A loop proline, ringed by hydrophobic side chains from the binder, lies at the heart of this site on the S1 RNA-binding domain-containing protein from Tenacibaculum. The binder is a helical minibinder of 85 residues. Every structure and every verdict on binding here comes from computation, not experiment.

Target sequence: MTNKRTIANWEKLKLEIQIGDILYGEVFKVEPYGVYVDINKDFYGIVLAPYIGKRNISLDEFPKLGEKLKVMVIHFSEFNGEFTYVSLSMKKDDIH

Starting binder: MSELLSKLAKKIVKKVDEGKITIKEIPDEIIKLKEENKLSKKEMKILVARVIFELFEELGYSVDELENFVHLHDKTIEKYLKKNQ

Predicted structure:
Amino acid sequence: MTNKRTIANWEKLKLEIQIGDILYGEVFKVEPYGVYVDINKDFYGIVLAPYIGKRNISLDEFPKLGEKLKVMVIHFSEFNGEFTYVSLSMKKDDIH
Amino acid sequence: MSELLSKLAKKIVKKVDEGKITIKEIPDEIIKLKEENKLSKKEMKILVARVIFELFEELGYSVDELENFVHLHDKTIEKYLKKNQ
Repeated sequence: MTNKRTIANWEKLKLEIQIGDILYGEVFKVEPYGVYVDINKDFYGIVLAPYIGKRNISLDEFPKLGEKLKVMVIHFSEFNGEFTYVSLSMKKDDIH
Repeated sequence: MSELLSKLAKKIVKKVDEGKITIKEIPDEIIKLKEENKLSKKEMKILVARVIFELFEELGYSVDELENFVHLHDKTIEKYLKKNQ
């Protein structure tokens, strides 16, 4: 299995999807700050907690492992000049 | 308990808003409050989530500001939880 998380593939991803695109993905990890989503790309996404759409929700109310989500691309996250993940939103106004 | 955690999160973010602590000091403040209030690991994680909501709602953090905050502070909280298992 080769590593698909490369700079070249990150730049390719930014040509394949754009901010505002609607994607469907599956939750594979839940953290206090958000949920990790497999979007069937070389890179995963994260819905940060404020973009889940419910104010003052508890961790028990976050999307669950294996849950399928409708999400919108809102940002390509880069830290220290490096790619990390695709930021997603599941807020109703974002996903229609 | 969830009312306590919301109150603690608001106190942290109020200190940031008033300039009493910086954003970089929030992980240490969370750890301090966890120890002072004898919060469980689960409760500490809820407090982290509440702080992120307050940064978004009260201070108007953008998605990239939240990303940077989470990225920089995740390792501090993760290290603390690993050390204190």

That proline is target P50, and the binder meets it with I52, F53 and F56 from helix 3 and L66 from helix 4. Helix 3 also reaches target P32, R55 and L59, while helix 4 lies across target Y33 and the strand residues I74, H75 and S87. Each step makes one mutation in the binder and is compared with the parent sequence, meaning the best design up to that point.

The first step, L66M, ranks worse. In helix 4, the leucine rests against target P50. Methionine is also hydrophobic, but it is longer and more flexible, so it may fill that space less snugly. The variant cannot be placed on the target with confidence, which leaves no new contacts to check this idea against.

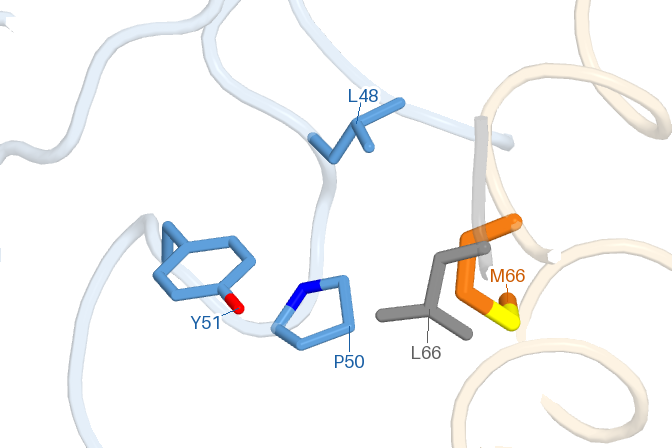
L66M, with the old side chain in gray, the new one in orange and target L48, P50 and Y51 in blue. The close-ups each come from a single predicted structure, whose polar contacts are dashed; the text follows the consensus of the predictions, so the two can differ.

F56V, in helix 3, reduces predicted binding. The phenylalanine spans target P50 and Y51, whereas the short valine reaches only the proline. Contacts along helix 4 also rearrange, with both gains and losses, but the simplest reading is that the ring is useful because it extends to the target tyrosine.

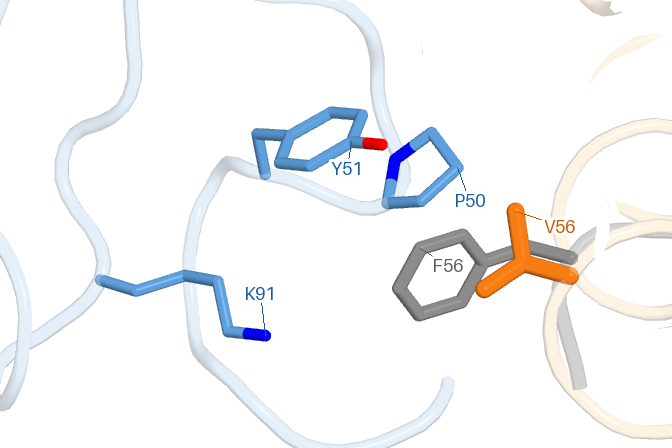
F56V beside target P50, Y51 and K91.

E67L ranks better and becomes part of the parent sequence. The glutamate in helix 4 hydrogen-bonds to target H75, S77 and S87. Leucine gives up those bonds and settles against target I46 and L48, while binder F53 gains contact with target K54 and R55. Taking a charged group out of water is costly, and hydrogen bonds do not always repay the cost, so covering the nearby aliphatic patch is plausibly the better bargain.

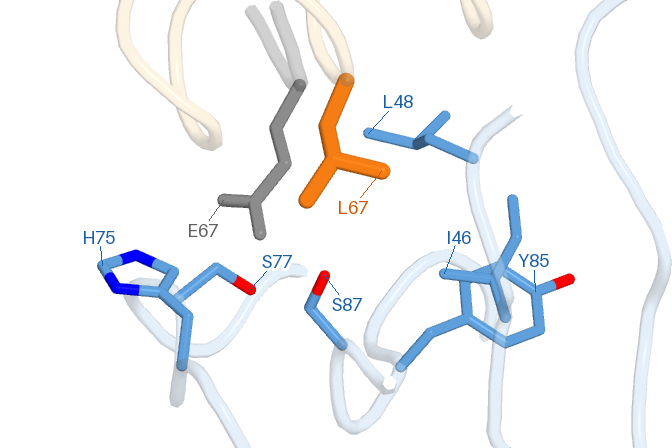
E67L among target I46, L48, H75, S77, Y85 and S87.

With H71L, predicted binding is essentially unchanged, and the histidine stays. One turn further along helix 4, it touches target F83, and leucine touches both F83 and Y85. Some contacts disappear elsewhere, including that of binder I46 with target L59, which may offset the extra aromatic surface covered.

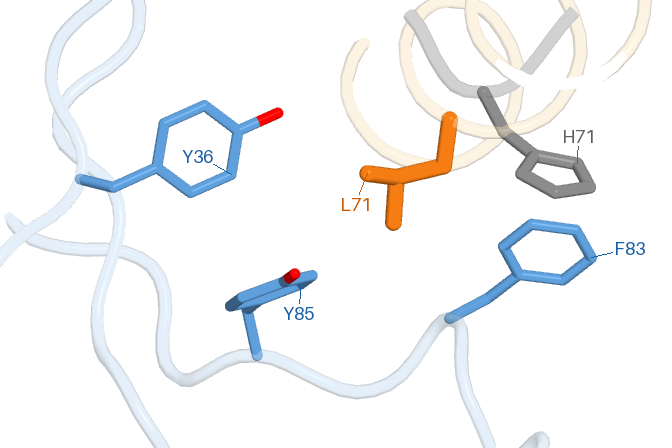
H71L near target Y36, F83 and Y85.

V63W ranks worse than the parent sequence. The valine, early in helix 4, sits against target Y51 and H75. Tryptophan keeps both and adds target L48, I74 and S87, but the neighbouring binder D64 stops packing against target H75 and comes close to the negative charge of target E78. The large ring may be pushing this end of the helix out of position.

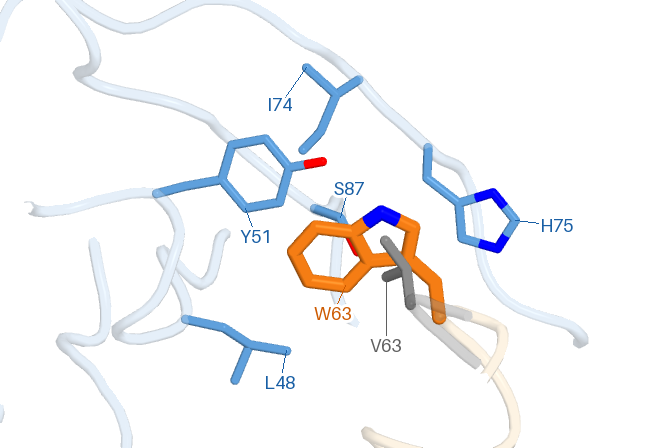
V63W with target L48, Y51, I74, H75 and S87.

Predicted binding is reduced by F56L. Like valine, leucine retains target P50 and loses Y51, and this time no other contacts shift. That strengthens the inference that being hydrophobic is not enough at position 56, where the reach and flat face of phenylalanine suit the adjacent proline and tyrosine rings.

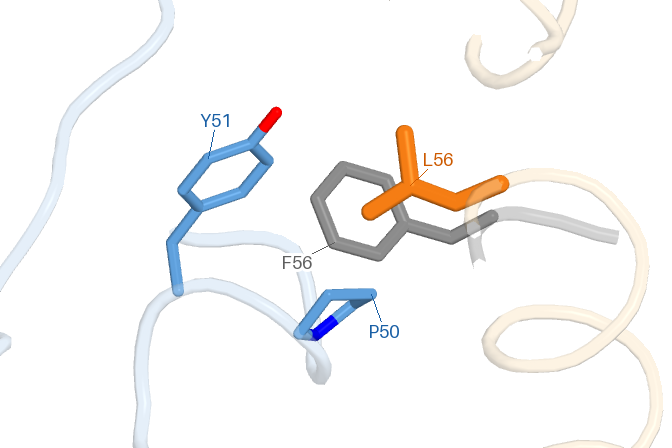
F56L against target P50 and Y51.

F53Y ranks about level with the parent sequence and is not kept. The phenylalanine in helix 3 lies along target A49, P50, K54, R55 and I57. Tyrosine makes a hydrogen bond to the backbone of target G53 but lets go of A49 and I57. This looks like an even exchange of nonpolar packing for a polar bond.

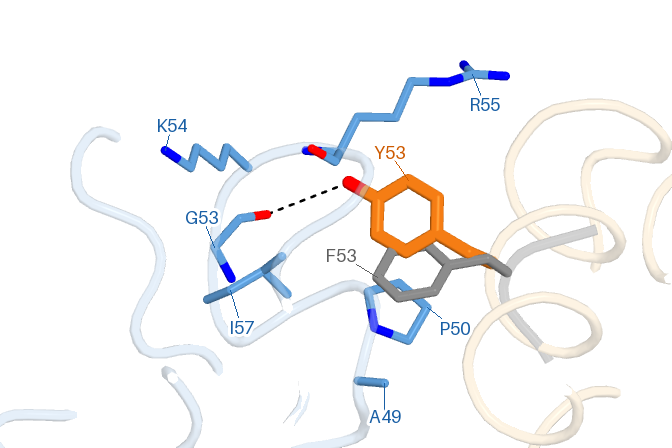
F53Y alongside target A49, P50, G53, K54, R55 and I57.

The mutation V48N ranks worse. Valine in helix 3 presses on target P32, while asparagine only grazes Y33. Binder K42 also loses its salt bridge to target D60, and binder F53 draws away from target K54 and R55. A proline ring offers an amide side chain no hydrogen-bonding partner, so a nonpolar residue is probably the better match.

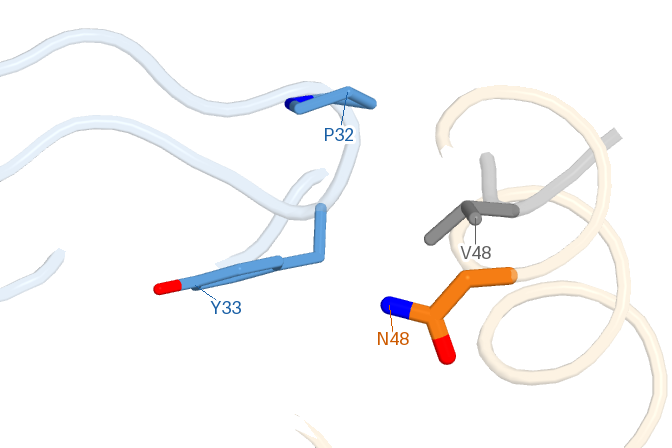
V48N next to target P32 and Y33.

V70E greatly reduces predicted binding. The valine in helix 4 leans on target Y33, and the glutamate variant yields no reliable bound arrangement. Any explanation must therefore rest on the parent structure, where the mutation would put a charge against an aromatic ring, probably with little to replace its lost water.

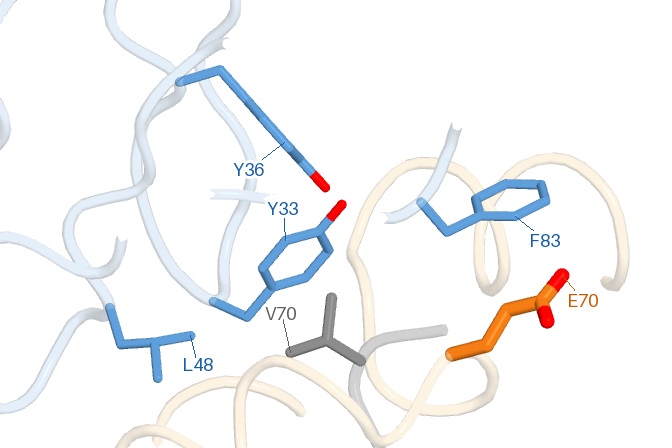
V70E laid onto the pose of the parent sequence, with target Y33, Y36, L48 and F83.

K45I ranks far worse. Both lysine and isoleucine touch target P32 from helix 3, so the local contact does not explain so large a drop. Nearby, binder A49 takes over from V48 against that proline, the salt bridge from binder K42 to target D60 breaks, and binder F53 loses target K54. A side chain that branches close to the backbone may change how the helix sits.

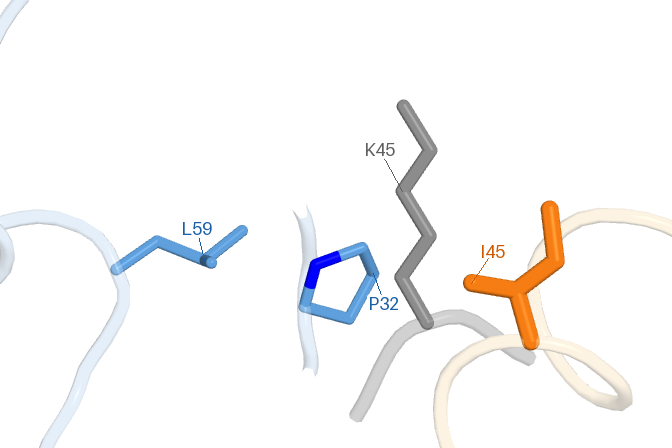
K45I beside target P32 and L59.

With L67N, predicted binding is reduced, so leucine remains. Asparagine leaves target I46 and L48 and hydrogen-bonds to S77, Y85 and S87, much as the original glutamate favored polar partners. Binder F53 also gives up target K54 and R55. Since a neutral polar residue trails leucine too, the benefit of E67L seems to involve hydrophobic packing and not just the removal of a charge.

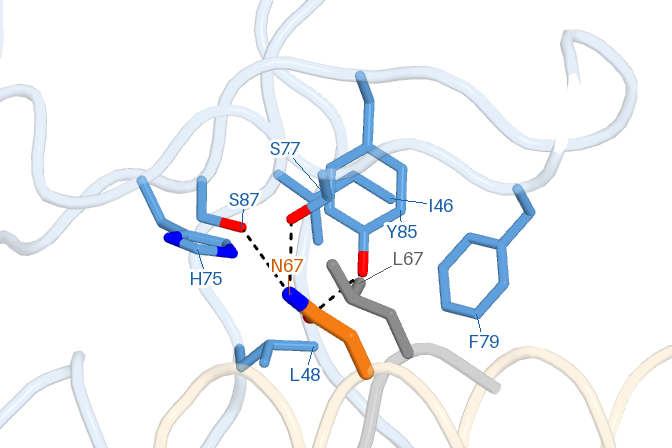
L67N among target I46, L48, H75, S77, F79, Y85 and S87.

K45W leaves predicted binding about where it was, and lysine is retained. Tryptophan keeps the contact with target P32 and spreads onto E31 and L59, while the salt bridge from binder K42 to target D60 is lost. Set beside K45I, this suggests that neither losing the lysine's charge nor breaking that bridge is enough to account for the isoleucine result. Shape may matter more.

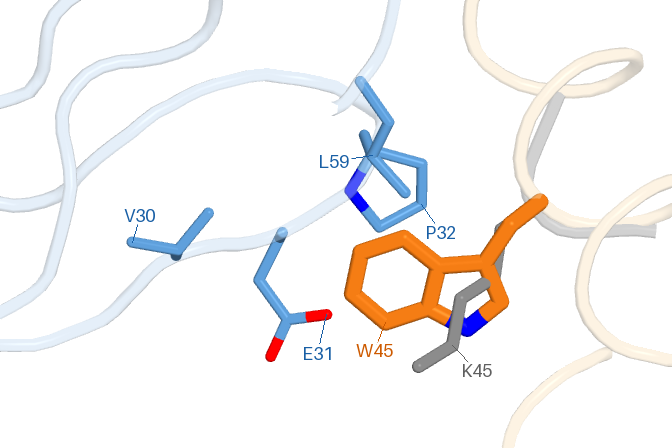
K45W with target V30, E31, P32 and L59.

V63P makes no real difference to the ranking and is not carried forward. Proline holds on to target H75 but not Y51, and binder K42 again parts from target D60. Proline is compact and is often tolerated in the first turn of a helix, which may be why it can stand in for valine here.

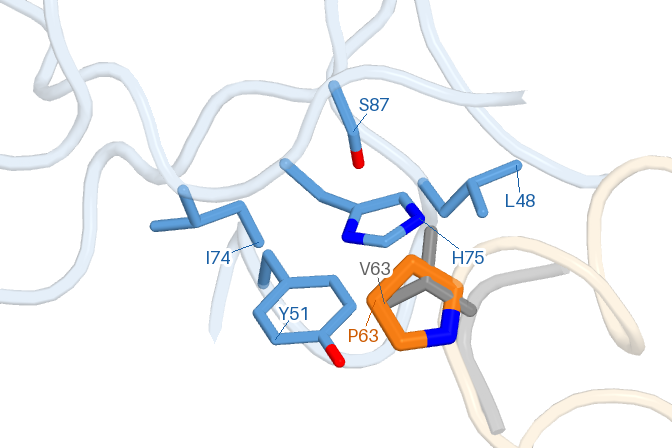
V63P near target L48, Y51, I74, H75 and S87.

At the same position, V63F ranks worse. Phenylalanine adds target L48, I74 and S87 to the valine's Y51 and H75, just as tryptophan does. Both aromatic residues touch more of the target yet rank below both compact ones, which points to limited room. A longer list of contacts need not mean a better fit.

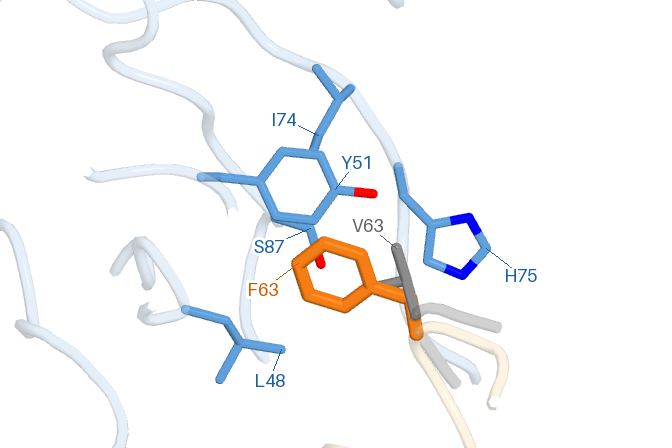
V63F with target L48, Y51, I74, H75 and S87.

Predicted binding is reduced with E54I. The glutamate in helix 3 forms a salt bridge with target R55, whereas isoleucine finds no lasting partner on the target. Binder K10 no longer sits near the like charge of that arginine, but any relief is apparently too small to make up for the lost ion pair.

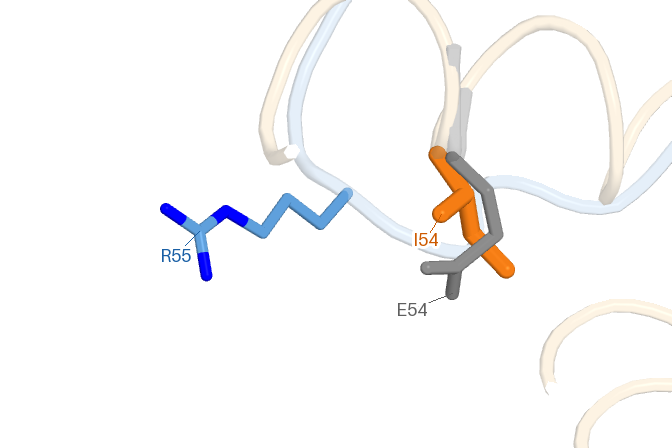
E54I beside target R55.

D74Y ranks far better and joins the parent sequence. The aspartate in helix 4 touches and hydrogen-bonds to target Y33, but it also lies near the negative charge of target E31. Tyrosine removes that repulsion and lies against both P32 and Y33. Other contacts appear too, including binder H71 against target Y85 and a hydrogen bond from binder D64 to target S77. Charge relief and ring packing probably both contribute, although this one mutation cannot separate them.

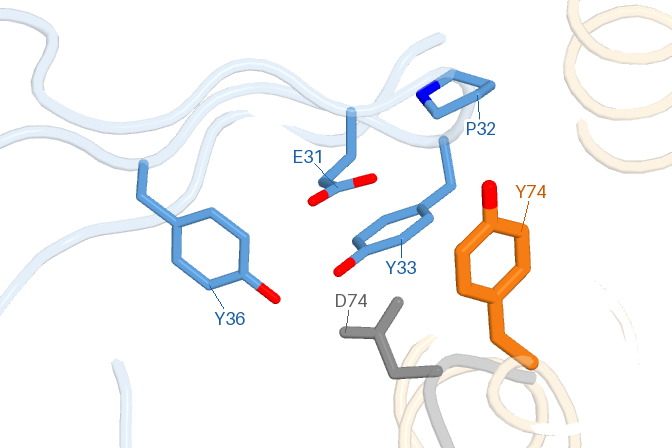
D74Y with target E31, P32, Y33 and Y36.

A49L improves predicted binding and is carried forward. The binder's alanine in helix 3 only brushes target P32 and L59. Leucine reaches the hydrophobic cluster of target I57, L59 and F62, with no contact changes elsewhere. It most likely fills a nonpolar hollow that a methyl group leaves largely empty.

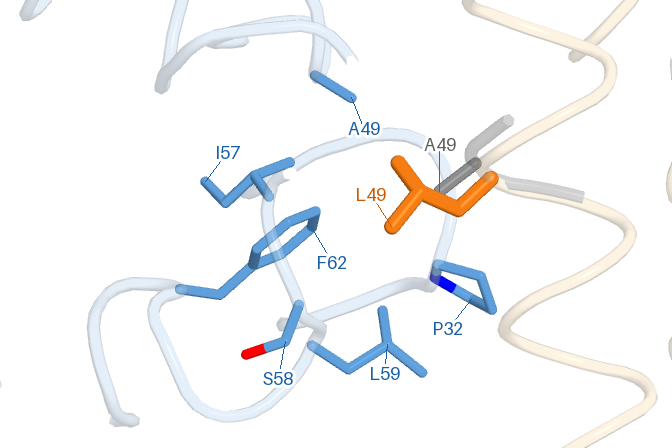
A49L among target P32, A49, I57, S58, L59 and F62.

After E57D, predicted binding is about the same, and glutamate stays. Either acid lies against target R55 from helix 3 and forms a salt bridge with it. The long, flexible arginine can presumably adjust to a partner that is one carbon shorter.

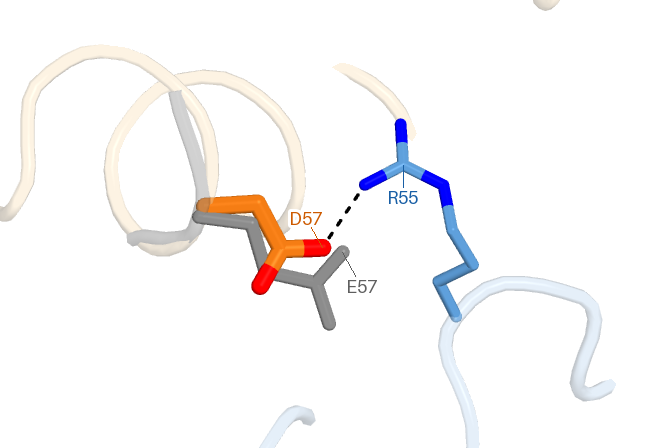
E57D next to target R55.

L49Y ranks on a par with the parent sequence, which keeps its leucine. Tyrosine retains target I57 and F62, trades L59 for target A49, I52 and K54, and hydrogen-bonds to the backbone of target A49 and K54. Meanwhile binder R50 and F53 lose their contacts with target I57. The gains and losses appear to balance, and the hollow seems able to accept either large side chain.

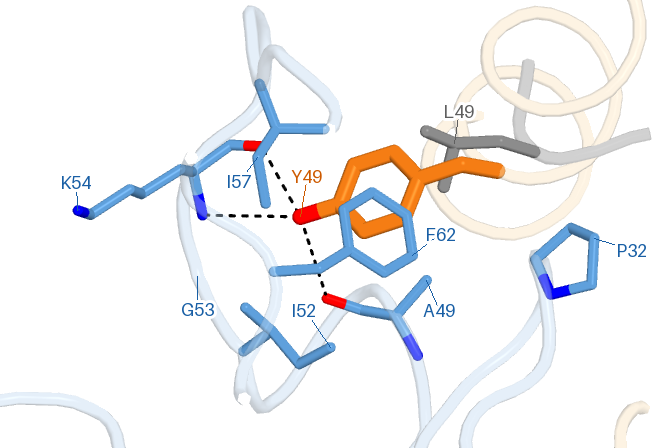
L49Y among target P32, A49, I52, G53, K54, I57 and F62.

The best design overall carries E67L+D74Y+A49L. It ranks far better than the starting binder, and its interface is predicted with confidence.

Final binder: MSELLSKLAKKIVKKVDEGKITIKEIPDEIIKLKEENKLSKKEMKILVLRVIFELFEELGYSVDELLNFVHLHYKTIEKYLKKNQ

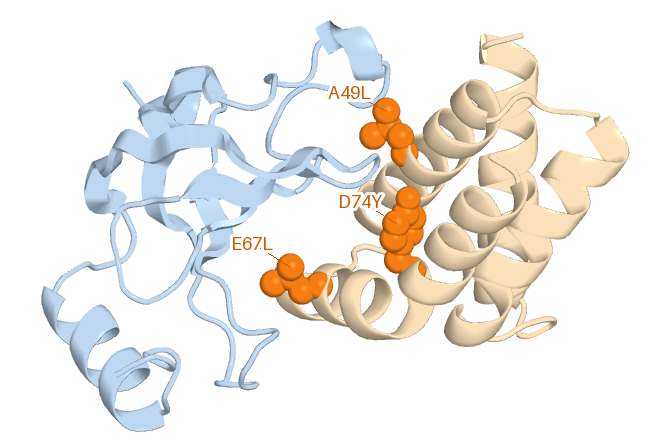
The whole final complex, with the target in pale blue, the binder in pale orange and the side chains changed by E67L+D74Y+A49L as orange spheres.

For this target, the predictions favor nonpolar side chains sized to the patches they cover. Along binder helix 3, that means leucine or tyrosine at 49 against target I57 and F62, an aromatic ring at 53 along the target P50 loop, and phenylalanine at 56 to span target P50 and Y51. Along helix 4, it means leucine at 67 against target I46 and L48, with leucine preferred to methionine at 66. Target P32 and Y33 are best covered by tyrosine at 74, supported by valines at 48 and 70. Acidic residues suit the positions facing target R55, with glutamate at 54 and either acid at 57.

The predictions argue against aspartate at 74 near target E31, the polar or charged residues tried at 48, 67 and 70, smaller aliphatic residues at 56, and isoleucine at 45, where lysine or tryptophan serves. They favor added bulk where there seems to be room, as at 49, and a compact side chain where space seems tight, as at 63.